The surface this nanobody covered on chorismate mutase from Actinomycetospora was mostly helical. Two stretches of helix presented a mixture of charged and hydrophobic side chains, with a phenylalanine on an adjoining loop.

Target sequence: MSDELEVLRAELDGIDEALYALVRDRMRCIERVGAVKARAGTPVFQPGRAAEVERQAAARAREHGLDEGFLVRLADLLMAEAIRVEEAIVARGTGQAGVSNDGPANSPPT

Starting nanobody: QVQLVETGGGLVQPGGSLRLSCTASGYSFSEYTANWVRQAPGKGLEWLSGIFGSTGAIYYVDSVKGRFTISRDNAKNTLYLQMNSLQPDDTAVYFCARLAGEIDGQLIPEYWGQGTQVTVSS

Backbone model:
Amino acid sequence: MSDELEVLRAELDGIDEALYALVRDRMRCIERVGAVKARAGTPVFQPGRAAEVERQAAARAREHGLDEGFLVRLADLLMAEAIRVEEAIVARGTGQAGVSNDGPANSPPT
Amino acid sequence: QVQLVETGGGLVQPGGSLRLSCTASGYSFSEYTANWVRQAPGKGLEWLSGIFGSTGAIYYVDSVKGRFTISRDNAKNTLYLQMNSLQPDDTAVYFCARLAGEIDGQLIPEYWGQGTQVTVSS
Repeated sequence: MSDELEVLRAELDGIDEALYALVRDRMRCIERVGAVKARAGTPVFQPGRAAEVERQAAARAREHGLDEGFLVRLADLLMAEAIRVEEAIVARGTGQAGVSNDGPANSPPT
Repeated sequence: QVQLVETGGGLVQPGGSLRLSCTASGYSFSEYTANWVRQAPGKGLEWLSGIFGSTGAIYYVDSVKGRFTISRDNAKNTLYLQMNSLQPDDTAVYFCARLAGEIDGQLIPEYWGQGTQVTVSS
């Protein structure tokens, strides 16, 4: 019984390492998104896109048999970190502190 | 059934202040981004501010930064908008909303209330 739990914990450790590597890869992509937004003058935060990402997370939770609230919270966490990094990149490219600029068309990266 | 009810609108003079409230029911209010939007006469929806569900991260459109403050009380399922330094251009119907997305630059609400009128006039 304790051996079975140890095997499952080792399996979870492996899953978690893969998850963290995907988060790293996502953040590398987010840096490229930030660079594009800095060149284009596109606002970092886009409320319509943020709503789409939350809705997609809810739908994916249903598809995969996951708790809807949990996956939406995960999406919000990933978006908030992405916005923080993008704002820093945009501010560096424009000489401004990382501040979302304008408009109802702001979109978070995904 | 989902309900969003906005209150606190009214007539104020330029430079005045109002505090709007929105009570939500019928969905997981704390899990989703909560937004304030407005619609001026003859115009489309303008997004003003949002607060992310569990993270609490807050965003504003530039035109209201420093004048408006969004906050939320998850225990009461209530969203607030403190509006200071109001100007005639702030005259609109104000809605709290959960958004579905955007099509062709236009916001698409998923849930929103009846709205509350804010009129800024001498």

All structures and binding effects described here were computed rather than measured. Residues are numbered sequentially along each chain, without an antibody numbering scheme.

At the start, the nanobody's CDR1 loop formed a salt bridge from Glu31 to target Arg73, and hydrogen bonds from Tyr32 and Thr33 to target Glu68 and Glu54, respectively. CDR2 and framework Trp47 gathered around target Phe45, while CDR3 lay by target Pro47, Gly48 and Arg55. Each variant was built from, and compared with, the best design so far, called the working design. Only predicted improvements were carried forward.

The first variant had isoleucine in place of Tyr59 in CDR2 and lysine in place of Ala100 in CDR3, and the predicted interaction was undisturbed. Isoleucine kept the tyrosine's contact with target Phe45 but lost Ile83. Lysine rested against target Arg55, where alanine had made a backbone hydrogen bond. The nanobody shifted, and neither edit was kept.

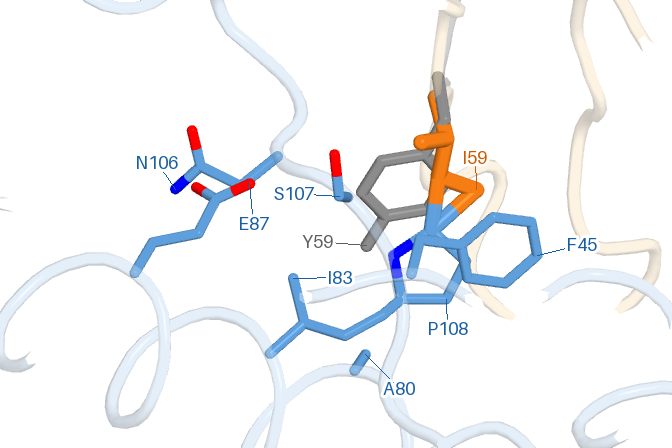
Isoleucine in place of Tyr59 near target Phe45 and Ile83, with the old side chain gray, the new one orange and target residues blue. Throughout, dashed lines are the polar contacts of just the one model drawn; the description keeps to bonds found in a majority of the models.

With valine in place of Gly53 in CDR2, modelled binding resembled that of the working design. Glycine had grazed target Asp76, and valine grazed Arg73 too. As the nanobody moved, its Ser54 gained a hydrogen bond to the target's Arg73 backbone, while its Glu31 lost the salt bridge and its Tyr32 left target Glu68 and Val72. The gain may have offset the losses.

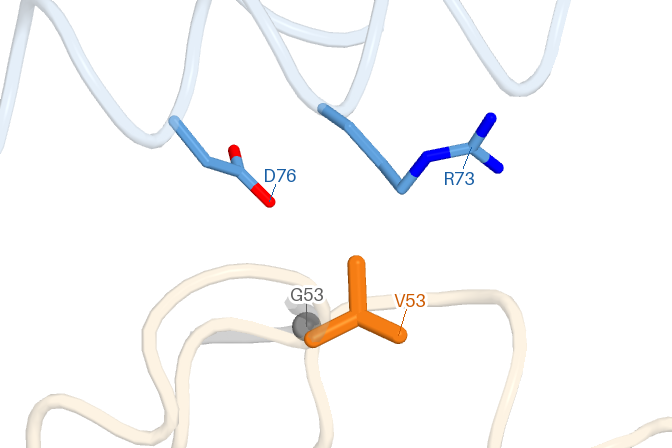
Valine in place of Gly53, beside target Arg73 and Asp76.

The verdict on phenylalanine in place of Glu102 and glycine in place of Leu107, both in CDR3, was reduced predicted binding. Glutamate had leaned on target Gly48, whereas phenylalanine found no lasting partner. Glycine gave up the leucine's faint contact with target Pro47, and the nanobody shifted. Either edit could have been responsible.

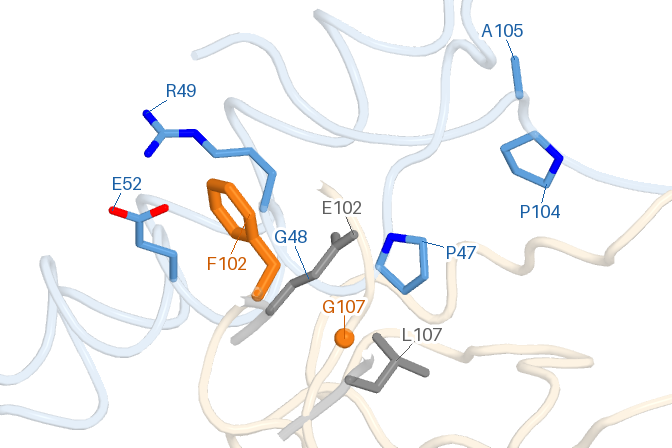
Phenylalanine in place of Glu102 and glycine in place of Leu107, near target Pro47, Gly48 and Glu52.

Alanine in place of Ser54 and valine in place of Tyr59, both in CDR2, left the computed interaction much as it was. Alanine sat against target Arg73 just as serine had, suggesting that the hydroxyl was dispensable. Valine still met target Phe45 but fell short of Ile83.

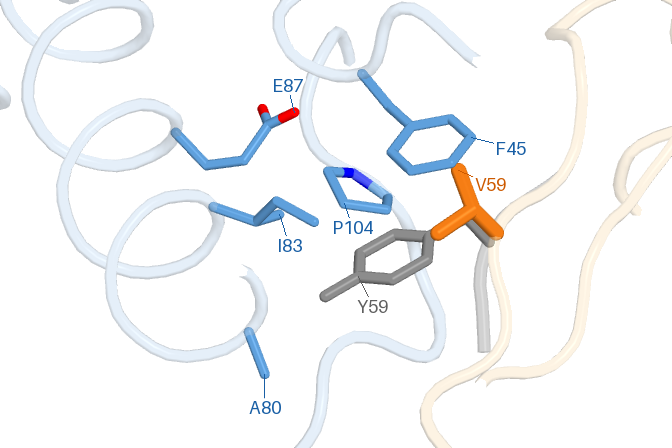
Valine in place of Tyr59, with target Phe45, Ala80 and Ile83.

Predicted binding with lysine in place of Tyr32 in CDR1 and proline in place of Phe52 in CDR2 roughly matched that of the working design. Lysine lost the tyrosine's contacts with target Glu68 and Val72, and proline traded target Phe45, Met79 and Ala80 for Asp76. The repositioned nanobody lost its Glu31 salt bridge but brought Leu107 against target Pro47. These contacts did not explain why so much change cost so little.

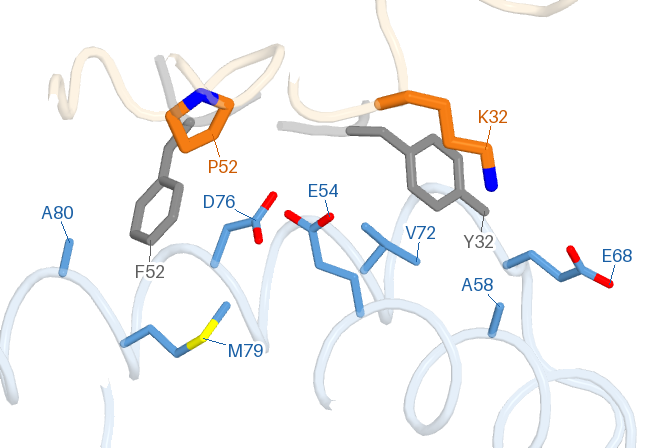
Proline in place of Phe52 and lysine in place of Tyr32, among target Glu68, Val72, Asp76 and Met79.

For arginine in place of Glu102, the verdict was unchanged predicted binding. The glutamate's contact with target Gly48 gave way to glancing contacts with Gly48 and Glu52. Reversing a charge near a target glutamate might look attractive, but no salt bridge appeared.

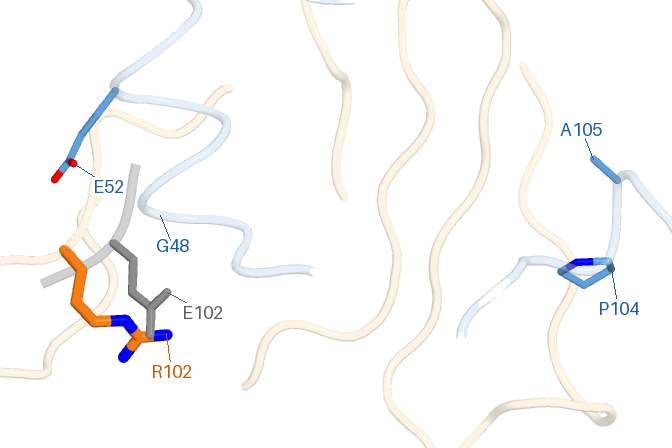
Arginine in place of Glu102, near target Gly48 and Glu52.

With aspartate in place of Thr33 in CDR1 and glutamine in place of Leu99 in CDR3, the predicted interaction was severely undermined. Threonine had made backbone and side-chain hydrogen bonds with target Glu54, and leucine had covered target Pro47. The variant could not be placed reliably. An acid beside a glutamate and a polar amide against a proline ring were both plausible causes.

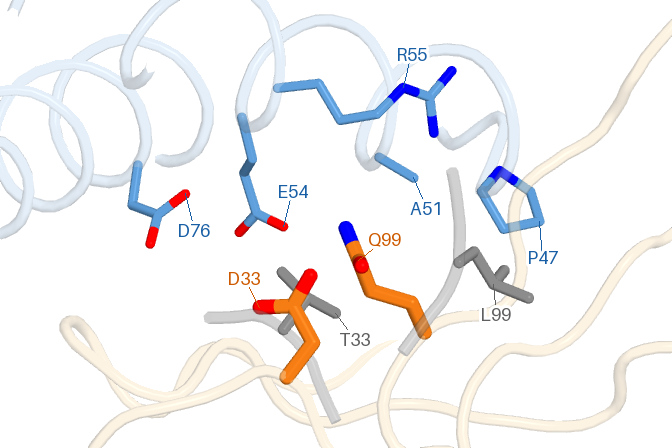
Aspartate in place of Thr33 and glutamine in place of Leu99, with target Pro47 and Glu54.

Modelled binding with asparagine in place of Thr33 and tyrosine in place of Leu99 trailed far behind that of the working design. Again no trustworthy arrangement emerged to show what became of the contacts with target Glu54 and Pro47. Neither edit added charge, so shape or hydrogen-bond geometry may have mattered.

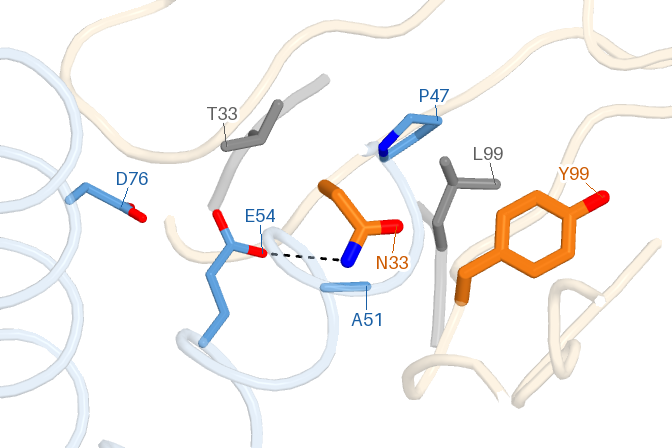
Asparagine in place of Thr33 and tyrosine in place of Leu99, with target Pro47, Ala51 and Glu54.

The verdict on alanine in place of Leu99 alone was greatly reduced predicted binding. Even with Thr33 intact, the nanobody had no dependable position. Leucine's size and branched hydrophobic shape probably suited target Pro47, and its loss could have accounted for the previous two results as well.

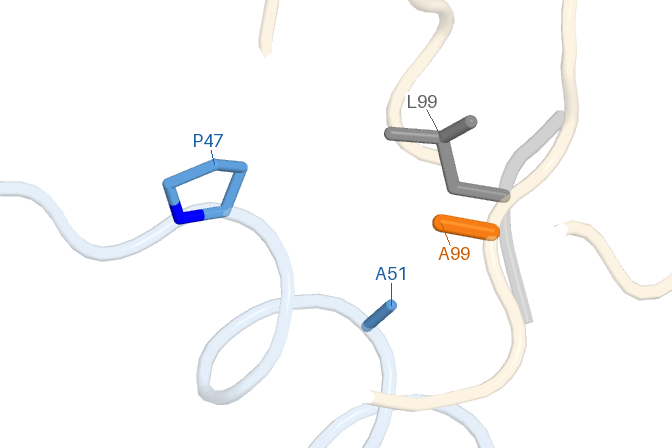
Alanine in place of Leu99, by target Pro47 and Ala51.

Tyrosine in place of Phe52 left the modelled interaction undisturbed. The ring stayed against target Phe45 and Met79 while exchanging Ala80 for Ala50 and Asp76. The site apparently had room for a polar group, but the starting nanobody remained the working design.

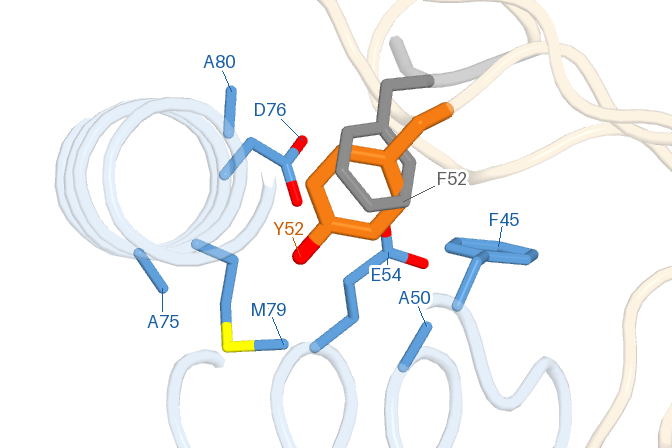
Tyrosine in place of Phe52, among target Phe45, Ala50, Asp76 and Met79.

With lysine in place of Gln106 in CDR3, predicted binding surpassed that of the working design. Neither side chain touched the target consistently, so the contacts offered no explanation. Added positive charge might have suited this acidic target at a distance. The edit was carried forward.

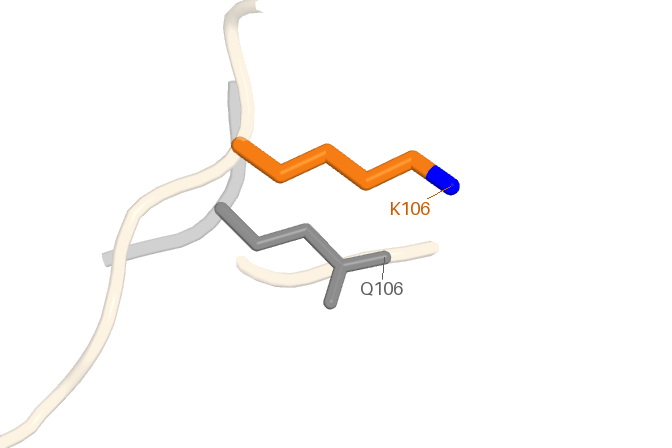
Lysine in place of Gln106, with no target residue close enough to be drawn.

For asparagine in place of Ser28 in CDR1 and histidine in place of Phe52, the computed verdict was improved binding. Position 28 had no stable contact before or after. In the working design, phenylalanine had met target Phe45, Asp76 and Met79. Histidine kept the latter two, and the nanobody's Leu107 settled against target Pro47. A smaller, polar ring may have suited the aspartate, though neither edit was tested alone. Both were kept.

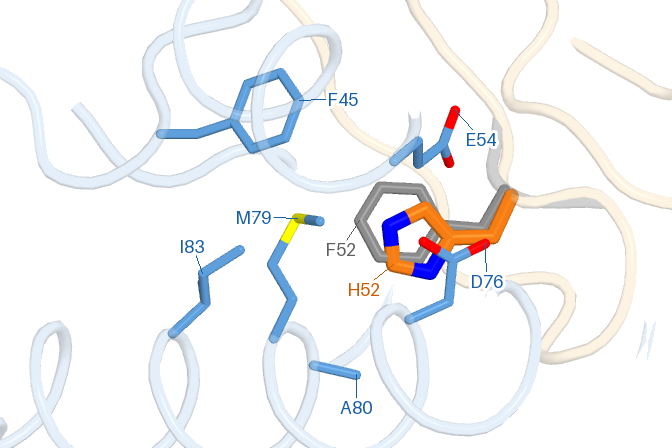
Histidine in place of Phe52, near target Phe45, Asp76, Met79 and Ala80.

Valine in place of Tyr59, now on its own, sharply undermined the predicted interaction. Valine retained target Phe45 but lost Ile83 and Pro109, and as the nanobody shifted, its His52 left target Asp76 and Met79. The same edit had been tolerated in an earlier variant that still had Phe52. Perhaps the tyrosine mattered more once that ring no longer helped cover target Phe45.

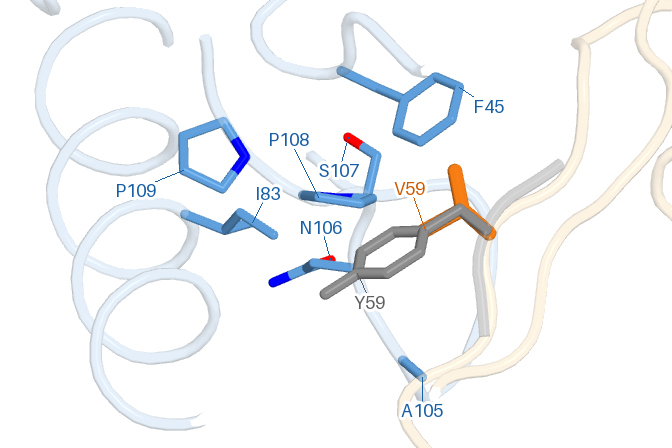
Valine in place of Tyr59, with target Phe45, Ile83 and Pro109.

Computed binding with alanine in place of Ile58 in CDR2 and tyrosine in place of Ala100 exceeded that of the working design. Position 58 gave up only a faint contact with target Pro108. Ala100 had simply rested against target Arg55 in the working design, whereas tyrosine also made a backbone hydrogen bond to it. Aromatic rings often pair well with arginine, which could explain the gain, although the edits were not separated. Both joined the working design.

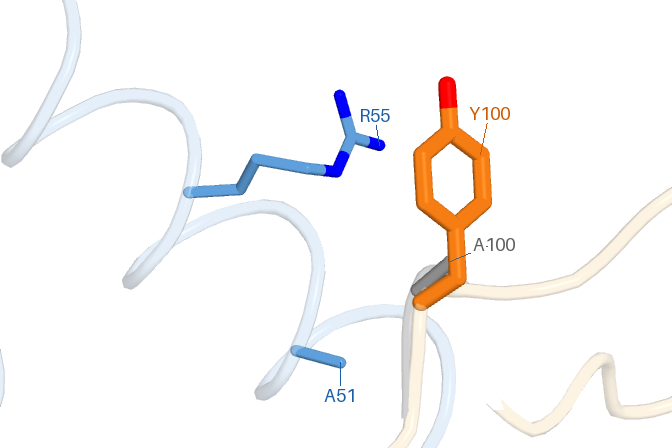
Tyrosine in place of Ala100, beside target Ala51 and Arg55.

The verdict on serine in place of Gly53 and glycine in place of Tyr100 was much weaker predicted binding. Position 53 only brushed target Asp76, as before. Gly100 kept the backbone hydrogen bond to target Arg55 but lost the packing around it. New contacts from the nanobody's Thr55 and Glu102 to target Leu77 and Gly48 did not compensate. The missing ring or a more flexible CDR3 seemed likely causes, though serine could have contributed.

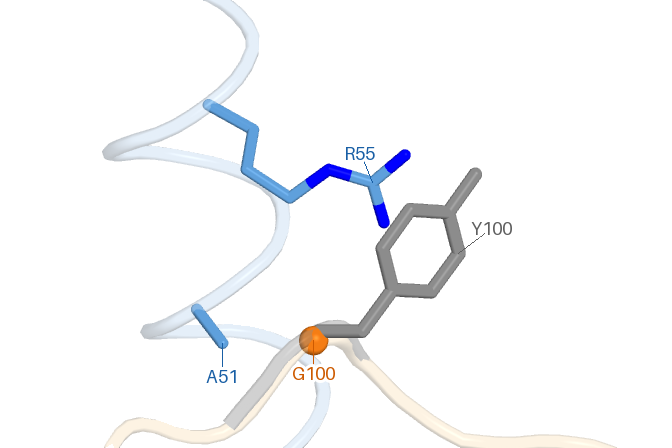
Glycine in place of Tyr100, beside target Ala51 and Arg55.

With lysine in place of Tyr32 as the only edit, the modelled interaction was greatly weakened. Tyrosine had lain against target Glu54 and Val72 and hydrogen-bonded to Glu68. Lysine merely skimmed Glu54, although the nanobody's Glu102 gained contact with target Gly48. A complementary charge apparently could not replace the ring and hydroxyl here. The earlier tolerance of this lysine may have depended on that variant's different sequence and shifted position.

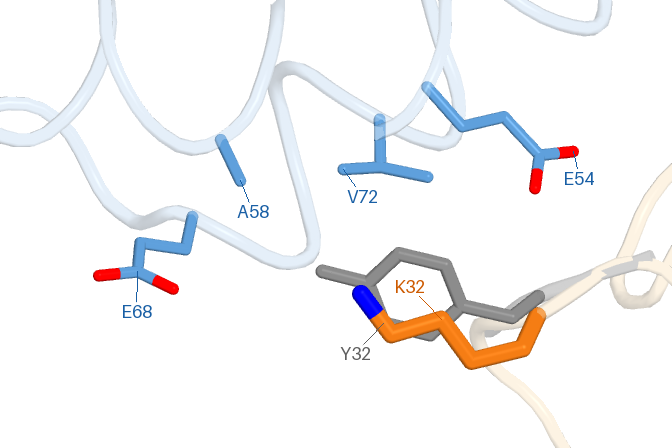
Lysine in place of Tyr32, among target Glu54, Glu68 and Val72.

Predicted binding with arginine in place of Tyr32 and valine in place of Tyr59 fell far short of the working design's. Arginine lost target Glu68 and Val72 and only grazed Glu54 and Ala58. Valine again held target Phe45 without Ile83, and the nanobody moved. The result agreed with the recent single edits at both tyrosines.

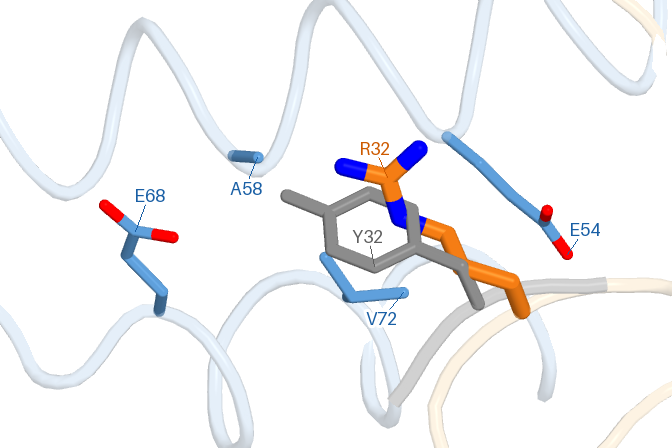
Arginine in place of Tyr32, with target Glu54, Ala58, Glu68 and Val72.

The verdict on glycine in place of Leu99 and asparagine in place of Gly101, both in CDR3, was a steep drop in predicted binding. Leucine had covered target Pro47, and Gly101 had lightly touched target Gly48, Ala51 and Glu52. The variant's placement was too uncertain to assign new contacts. Losing the leucine was probably enough, though asparagine may also have crowded the target helix.

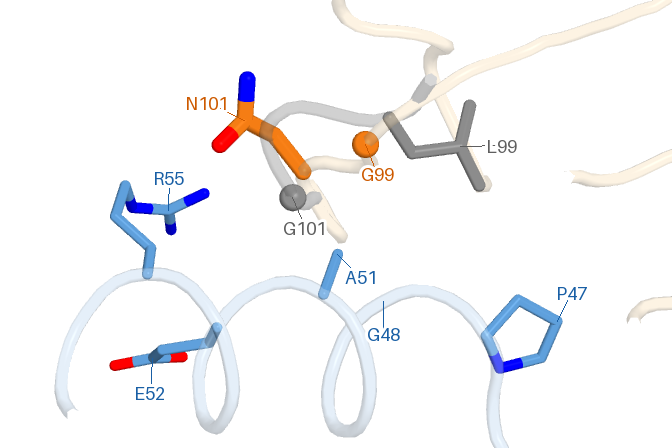
Glycine in place of Leu99 and asparagine in place of Gly101, near target Pro47, Gly48, Ala51 and Glu52.

With asparagine in place of Tyr32 and isoleucine in place of CDR2's Thr55, the predicted interaction was weakened. Asparagine kept just a light touch on target Glu54, while isoleucine met target Asp76 as threonine had. The nanobody's His52 also lost target Ala80. The tyrosine's missing contacts were the likelier cause, but the two effects could not be told apart.

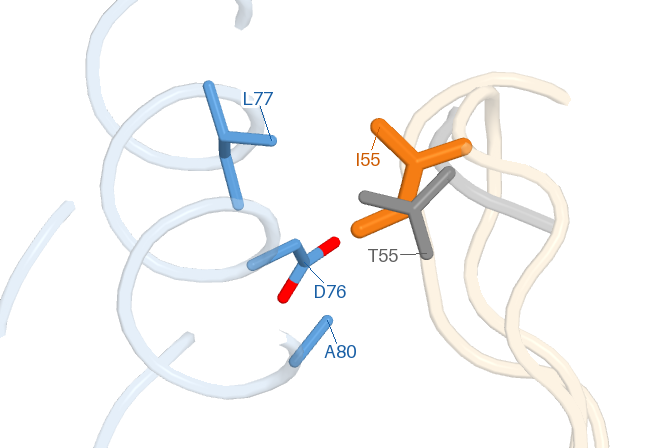
Isoleucine in place of Thr55, beside target Asp76, Leu77 and Ala80.

The best design overall carried Asn28, His52, Ala58, Tyr100 and Lys106. It was predicted to bind far better than the starting nanobody, with a confidently modelled interface.

Final nanobody: QVQLVETGGGLVQPGGSLRLSCTASGYNFSEYTANWVRQAPGKGLEWLSGIHGSTGAAYYVDSVKGRFTISRDNAKNTLYLQMNSLQPDDTAVYFCARLYGEIDGKLIPEYWGQGTQVTVSS

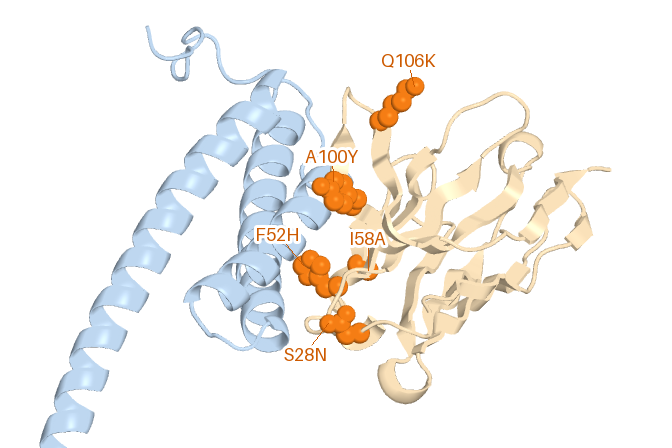
The whole final complex, with the target pale blue, the nanobody pale orange and the side chains that differ from the start as orange spheres.

Against this target, the predictions favored a leucine at binder position 99 over target Pro47, together with three tyrosines: Tyr32 spanning target Glu54, Glu68 and Val72, Tyr59 reaching both target Phe45 and Ile83, and probably Tyr100 against target Arg55. A small polar ring at binder position 52 seemed to suit target Asp76 and Met79, and lysine was preferred to glutamine at 106 despite making no lasting contact. The binder's Thr33 looked worth keeping for its hydrogen bonds to target Glu54, though it was never changed alone. The changes to avoid were replacing Leu99 and, in the improved designs, trading those tyrosines for smaller side chains or Tyr32 for a positive charge.